# A nanobody against the heat shock protein Hsp20

The surface covered by this nanobody, on Hsp20 from Bacillota, combined a short acidic helix, neighbouring loops and strands bearing hydrophobic side chains. All structures and binding changes described here were predicted by computation, and none was measured.

Target sequence: MLSLTSWNPYGEFARMAEEQRHMRFPDSPFLDMKGQPYDRMPGPTVDIHETEKEVLVSAEIPGANPDELDITVDDMQITISGEIKRRADRERDGYRMVERRYGRFSRTVPLPVEVKPDEAWADYHHGVLEVRINKVENGRIRSRKLKVNTQQH

Starting nanobody: QVQLVESGGGLVQAGGSLKVSCAASGRDFSDYTMAWFRQAPGKEREFVSGISSSDSTDYADSVKGRFTISRDNTKNTVSLQMDSLKPEDTAVYYCAAAKSASVQTRIDSKYDYWGQGTQVTVSS

Modelled complex:
């Protein structure tokens, strides 16, 4: 019997999307040299803006739960980590296209000047994490050579 | 039992000044970040100002230069001096506390203790 009406192009697209989704998220059996899993997604893109008194770090992290963001500030760097989770209430075989990035991330970004780590404030809205950090007066400057009167460590 | 109690709200004309205070009890809050949030009718609660355990301060852009936060750890209080008030400042003002961390936060879900709020109304 020839079944000319049984072919469904949307059904074929759904099967191809399922295969692509399945291949994108395999079990991860490999670890790095320290026994840690590889990062599953790149860290956020960031802008750094400097004023006379402050450094403002803006990081694009759409879909983050702000309660699960971790921010660490050191004197010359900032680390932003967290996780973007897939919706738990979605059946996996219902996906037709998967282009969003999911998983854990961590990124460390060097700061242009020495900051006061205990004077940092974070906010998250519209998918953007903003961290405002006060500068040290006459602190170290990454973007040029150290001043003659600054002692090296 | 831990309590945060706001006071000093009221009605004020635009361009006027008002000081709200938050008295904390049941725990020493000297190691806490204290903050003020506000919520206008029909709007989401928003950060206004905060002060860390090391006296680092932060202000929402909409209030910077008009509002001044301060704390007195011997009285376990935090205050918000509000100058040049606008009708847009009309809201319920809440005092909140979170344990100080290396990075302080404007995000309301990270605050563990909350007061009941005090109404501030700015007439035009």

Numbering runs sequentially along each chain, without an antibody scheme. At the start, the binder's CDR3 made backbone hydrogen bonds to target A120 and A122 and reached target P66 and D67 in the helix. CDR1, CDR2 and the framework also met target W121. Every mutation was made in the binder, on the running best.

## S56->A + S102->A + I107->T

S56 in CDR2 lay against target E119 and hydrogen-bonded to target W121. In CDR3, S102 grazed the surface and I107 rested on target P66. The variant was expected to be a weaker binder, with some doubt, and was not kept. A56 lacked the hydrogen bond, T107 had no stable contact, and binder R106 lost its salt bridge to target D123. Any of these losses could have contributed.

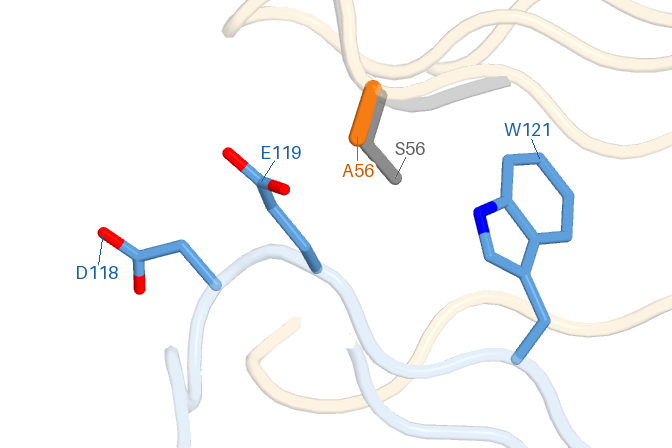
S56->A near target D118, E119 and W121, with the old side chain gray, the new one orange and target residues blue. The close-ups each come from a single predicted structure, whose polar contacts are dashed; the text follows the consensus of the predictions, so the two can differ.

## Q104->F

Q104 in CDR3 leaned on target W121 and made backbone hydrogen bonds to target A120 and A122. Phenylalanine was expected to give a weaker binder and was dropped. No reliable pose emerged. It has the same backbone groups, so its rigid ring may have hindered their approach.

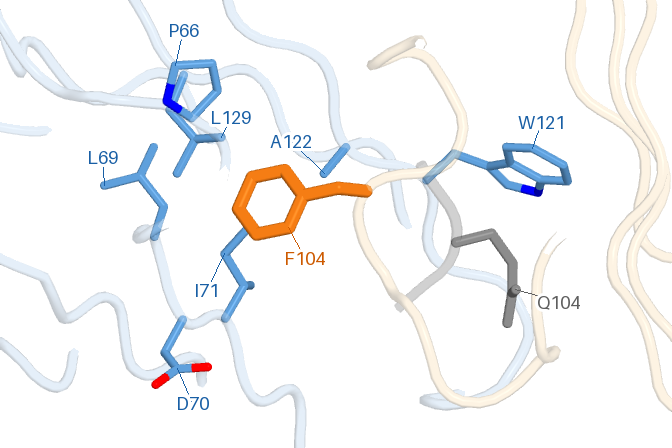
Q104->F laid onto the earlier pose, near target I71, W121 and A122.

## S102->T

S102 only brushed target I71, P117, D118 and A120. This variant was expected to be a stronger binder and became the running best. T102 packed against target P117, suggesting that the added methyl group supplied nonpolar contact with the proline ring.

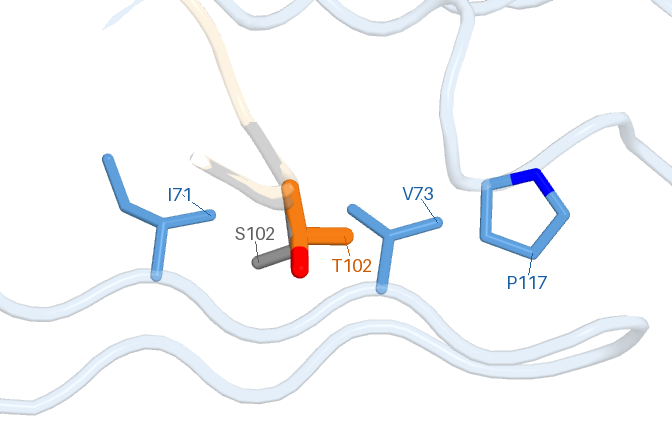
S102->T beside target I71, V73 and P117.

## G50->W + D58->Y + K110->I

In CDR2, G50 grazed target W121, while D58 lay against it and now formed a salt bridge with target R132. K110 in CDR3 rested on target D67. A much weaker binder was expected, and the mutations were discarded. The variant could not be placed reliably. Crowding by two new rings or loss of the charge beside target D67 might explain this.

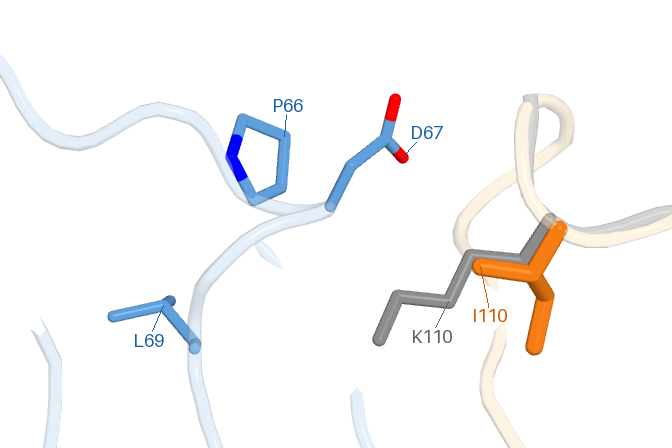
K110->I laid onto the earlier pose, near target P66, D67 and L69.

## T33->L

T33 in CDR1 sat against target W121. With leucine, the expected binding was about unchanged, and threonine stayed. L33 met the same ring, and binder K110 gained a hydrogen bond to the backbone of target D67. The larger nonpolar side chain apparently fitted without adding much.

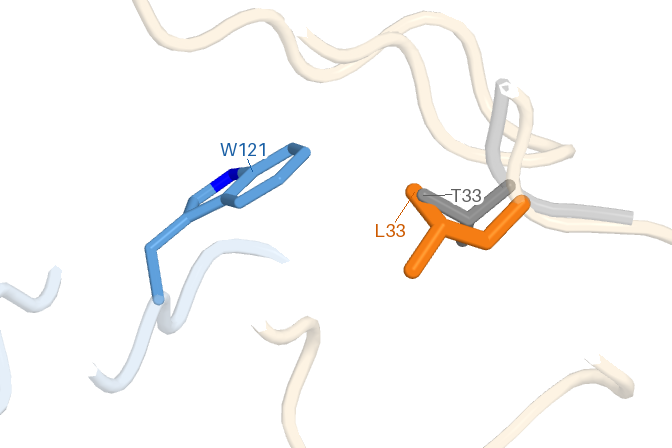
T33->L beside target W121.

## D58->M + Q104->W + K110->P

These mutations replaced D58, which touched target W121 and R132; Q104, which paired with the target backbone; and K110, next to target D67. The variant was expected to be a far weaker binder and was set aside. It had no dependable pose. Tryptophan may have repeated the difficulty of phenylalanine at 104, while proline could have distorted CDR3.

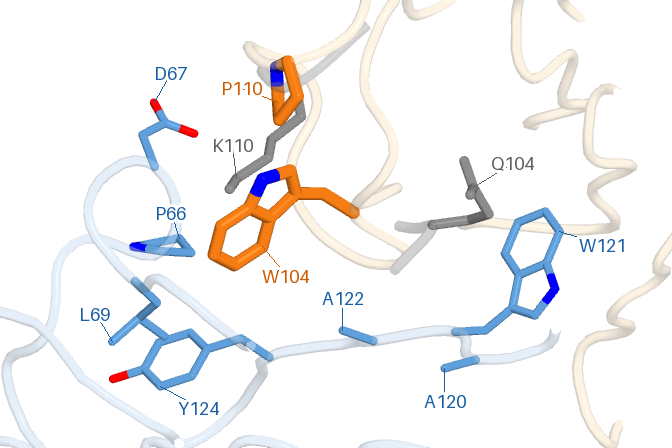
Q104->W + K110->P laid onto the earlier pose, near target P66, D67, W121 and A122.

## I51->F + S52->D + Y111->K

I51 and S52 in CDR2 and Y111 in CDR3 each touched target W121 only lightly. Their joint replacement was expected to make a much weaker binder and was not adopted. No credible pose was found, and such slight contacts did not explain the loss. These residues may have helped to shape the loops.

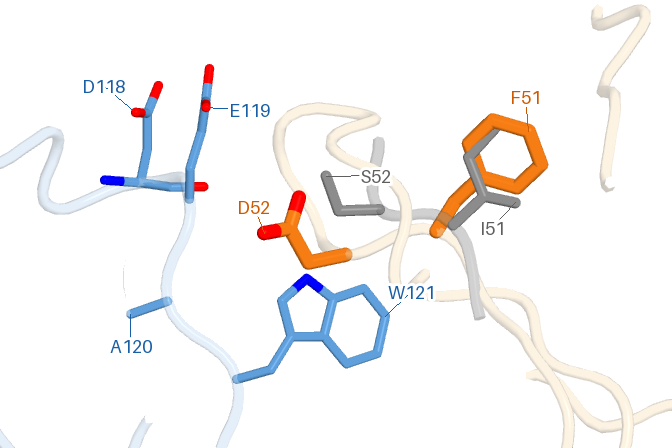
I51->F + S52->D laid onto the earlier pose, near target D118, E119 and W121.

## G50->W + S52->W + T105->I

G50 and S52 skirted target W121, and T105 in CDR3 brushed target W121 and A122. Here the expectation was a far weaker binder, so the running best stood. The placement was unreliable. Two tryptophans may have been too bulky for such small residues' places, though no mutation was isolated.

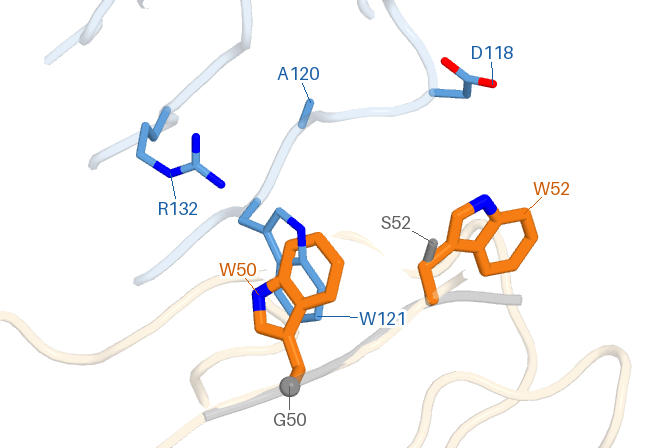
G50->W + S52->W laid onto the earlier pose, near target D118, W121 and R132.

## D58->S + T105->V + K110->R

D58 contacted target W121 and R132, T105 grazed target W121 and A122, and K110 lay on target D67. The combination was expected to be a stronger binder, and all three mutations were carried forward.

S58 kept the contact with target W121 but not the salt bridge, and V105 remained peripheral. R110 stayed against target D67 and hydrogen-bonded to the backbone of target P66 and L69, while binder R106 gained contact with target W121. Arginine's several hydrogen-bond donors plausibly suited the carbonyls around this acidic helix, but the gain could not be assigned to one mutation.

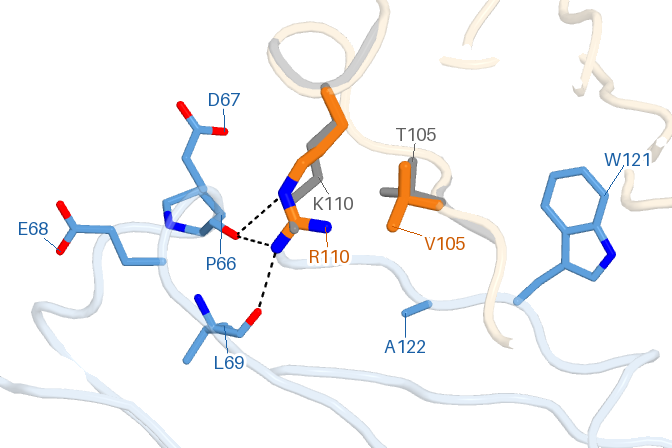
T105->V + K110->R near target P66, D67, L69, W121 and A122.

## S56->T + V105->I + R110->S

S56 touched target E119 and W121, V105 skimmed target W121 and A122, and R110 engaged target P66, D67 and L69. This variant was expected to be a much weaker binder and was left behind. No trustworthy pose remained. Serine was probably too short to replace arginine's hydrogen bonds, and extra bulk at 56 or 105 may also have mattered.

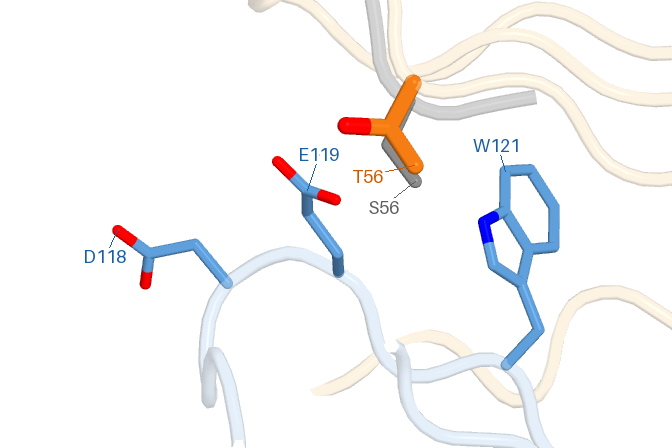
S56->T laid onto the earlier pose, near target D118, E119 and W121.

## T102->P

T102 rested on target P117. With proline, a far weaker binder was expected, and threonine was retained. The nanobody shifted, leaving P102 barely in reach of target A122. Proline's constrained backbone may have altered CDR3 in this sequence context.

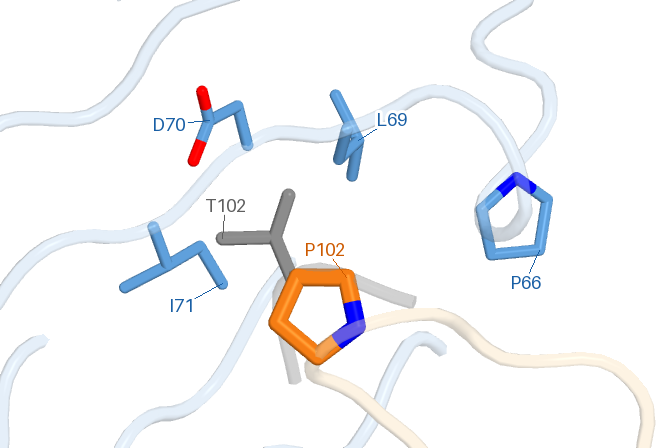
T102->P with the old binder laid onto the new pose, near target P66, L69, D70 and I71.

## T33->L + M34->L + T102->P

T33 lay against target W121, its neighbour M34 had no stable target contact, and T102 met target P117. The variant was expected to be about as strong a binder as the running best, which it did not replace.

L33 still met target W121, L34 stayed out of contact, and P102 grazed target P117 and D118. Binder V103 lost contact with target V73, while binder K64 no longer sat near the like charge of target R132. Proline was thus tolerated alongside the CDR1 mutations, for reasons the contacts left unclear.

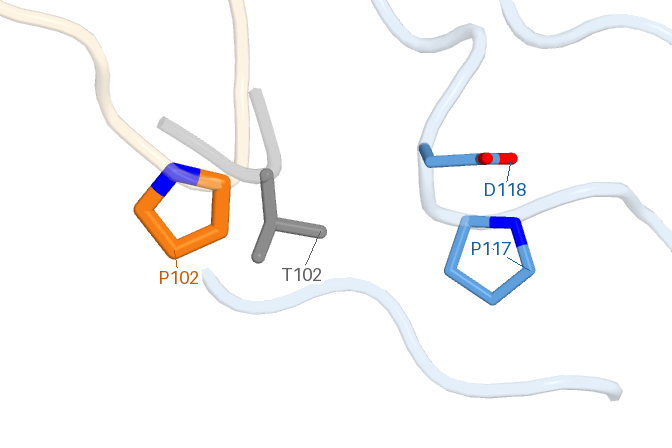
T102->P beside target P117 and D118.

## T33->D

T33 packed against target W121. Aspartate was expected to yield a much weaker binder and was not kept. The variant lacked a reliable pose. Since leucine had been tolerated, the likely problem was a charge against the largely nonpolar indole ring.

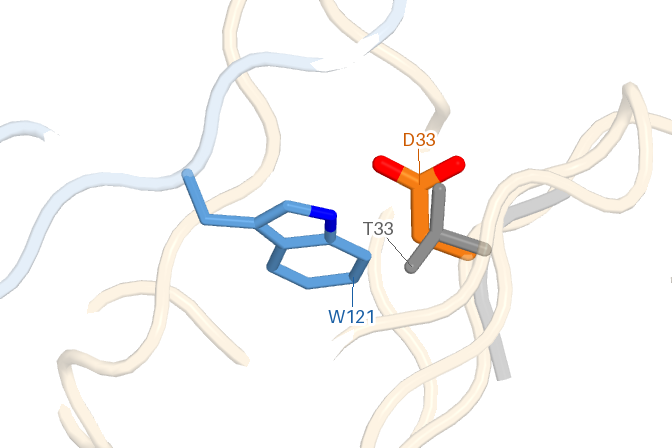
T33->D beside target W121.

## Y111->E

Y111 made only glancing contact with target W121. The glutamate variant was expected to be a far weaker binder, so tyrosine remained. No pose was dependable. Together with the earlier lysine-containing variant, this suggested that the ring supported CDR3, although the target contacts could not establish it.

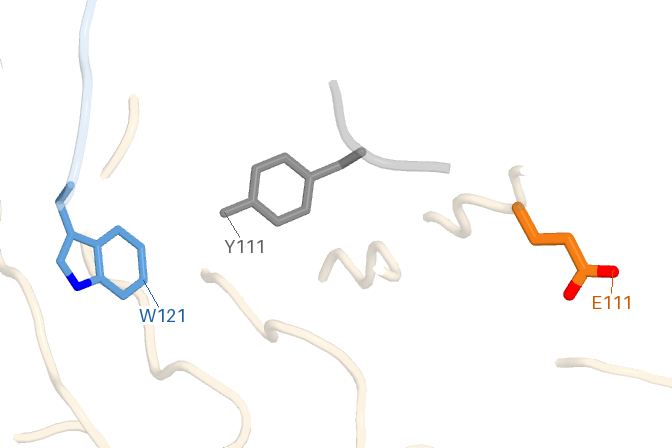
Y111->E laid onto the earlier pose, near target W121.

## T57->I + S58->T + T102->I

In CDR2, T57 brushed target W121 and S58 packed against it, while T102 met target P117. A much weaker binder was expected, and none of the mutations was kept.

The pose shifted. I102 reached target I71, V73 and A120, with a backbone hydrogen bond to the last, but I57 lost contact and T58 only grazed target W121 and D123. Binder S52 and V105 gained packing on target W121, and binder D61 hydrogen-bonded to target H125. However, binder F47 and S56 left target W121, and S56 also left target E119. The new contacts apparently did not make up for the old arrangement.

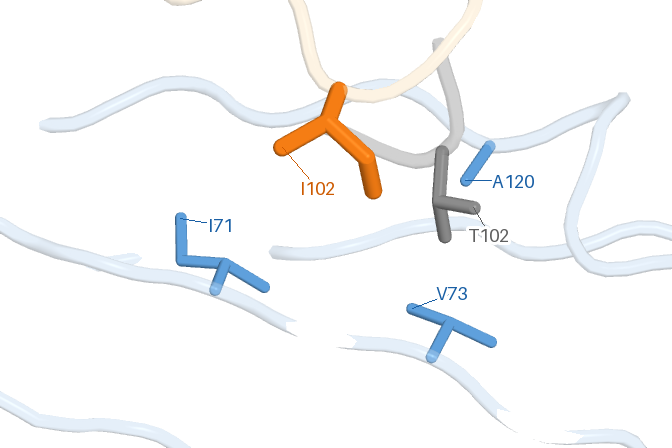
T102->I with the old binder laid onto the new pose, near target I71, V73 and A120.

## S58->Y

S58 sat against target W121. Tyrosine was expected to produce a far weaker binder and was discarded. No reliable placement was found. Aspartate and serine had both fitted here, so the ring was probably too large.

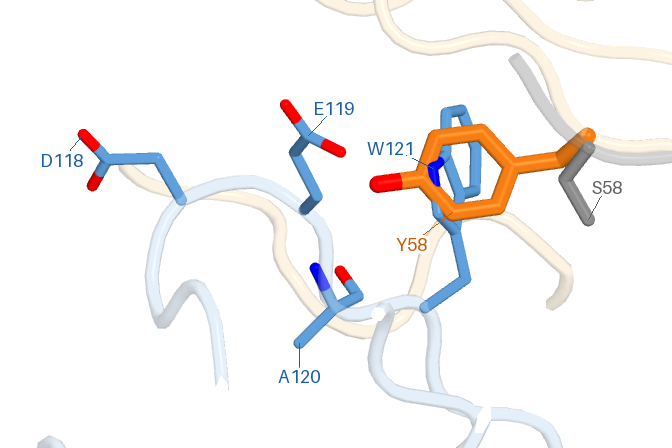
S58->Y laid onto the earlier pose, near target D118, E119, A120 and W121.

## The final design and what the target favored

The best design overall carried D58->S + S102->T + T105->V + K110->R. It was expected to be a much stronger binder than the start, with moderate confidence in its modelled interface.

Final nanobody: QVQLVESGGGLVQAGGSLKVSCAASGRDFSDYTMAWFRQAPGKEREFVSGISSSDSTSYADSVKGRFTISRDNTKNTVSLQMDSLKPEDTAVYYCAAAKSATVQVRIDSRYDYWGQGTQVTVSS

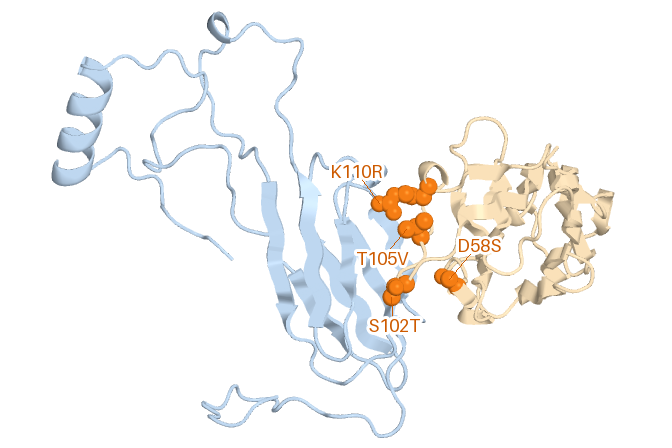
The final complex, with the target pale blue, the binder pale orange and side chains that differ from the start as orange spheres.

The predictions favored enclosing target W121 with binder T33, F47, S56, S58, Q104 and R106, using an uncharged side chain at 33, a small one at 58 and a hydrogen-bonding serine at 56. Binder Q104 and R106 paired with the backbone of target A120 and A122, while binder V103 covered target I71, V73 and A120. Threonine at binder 102 suited target P117.

At the helix, the favored design placed binder I107 on target P66, binder S109 at target D67 and a long, positive hydrogen-bond donor at binder 110. Salt bridges joined binder R106 to target D123 and binder D61 to target R132.

The predictions argued against aromatic rings at binder 58 and 104, aspartate at 33, glutamate in place of Y111 and, depending on context, proline at 102. Bulky residues at binder 50 and 52 also looked unfavorable, though they were tried only in combinations.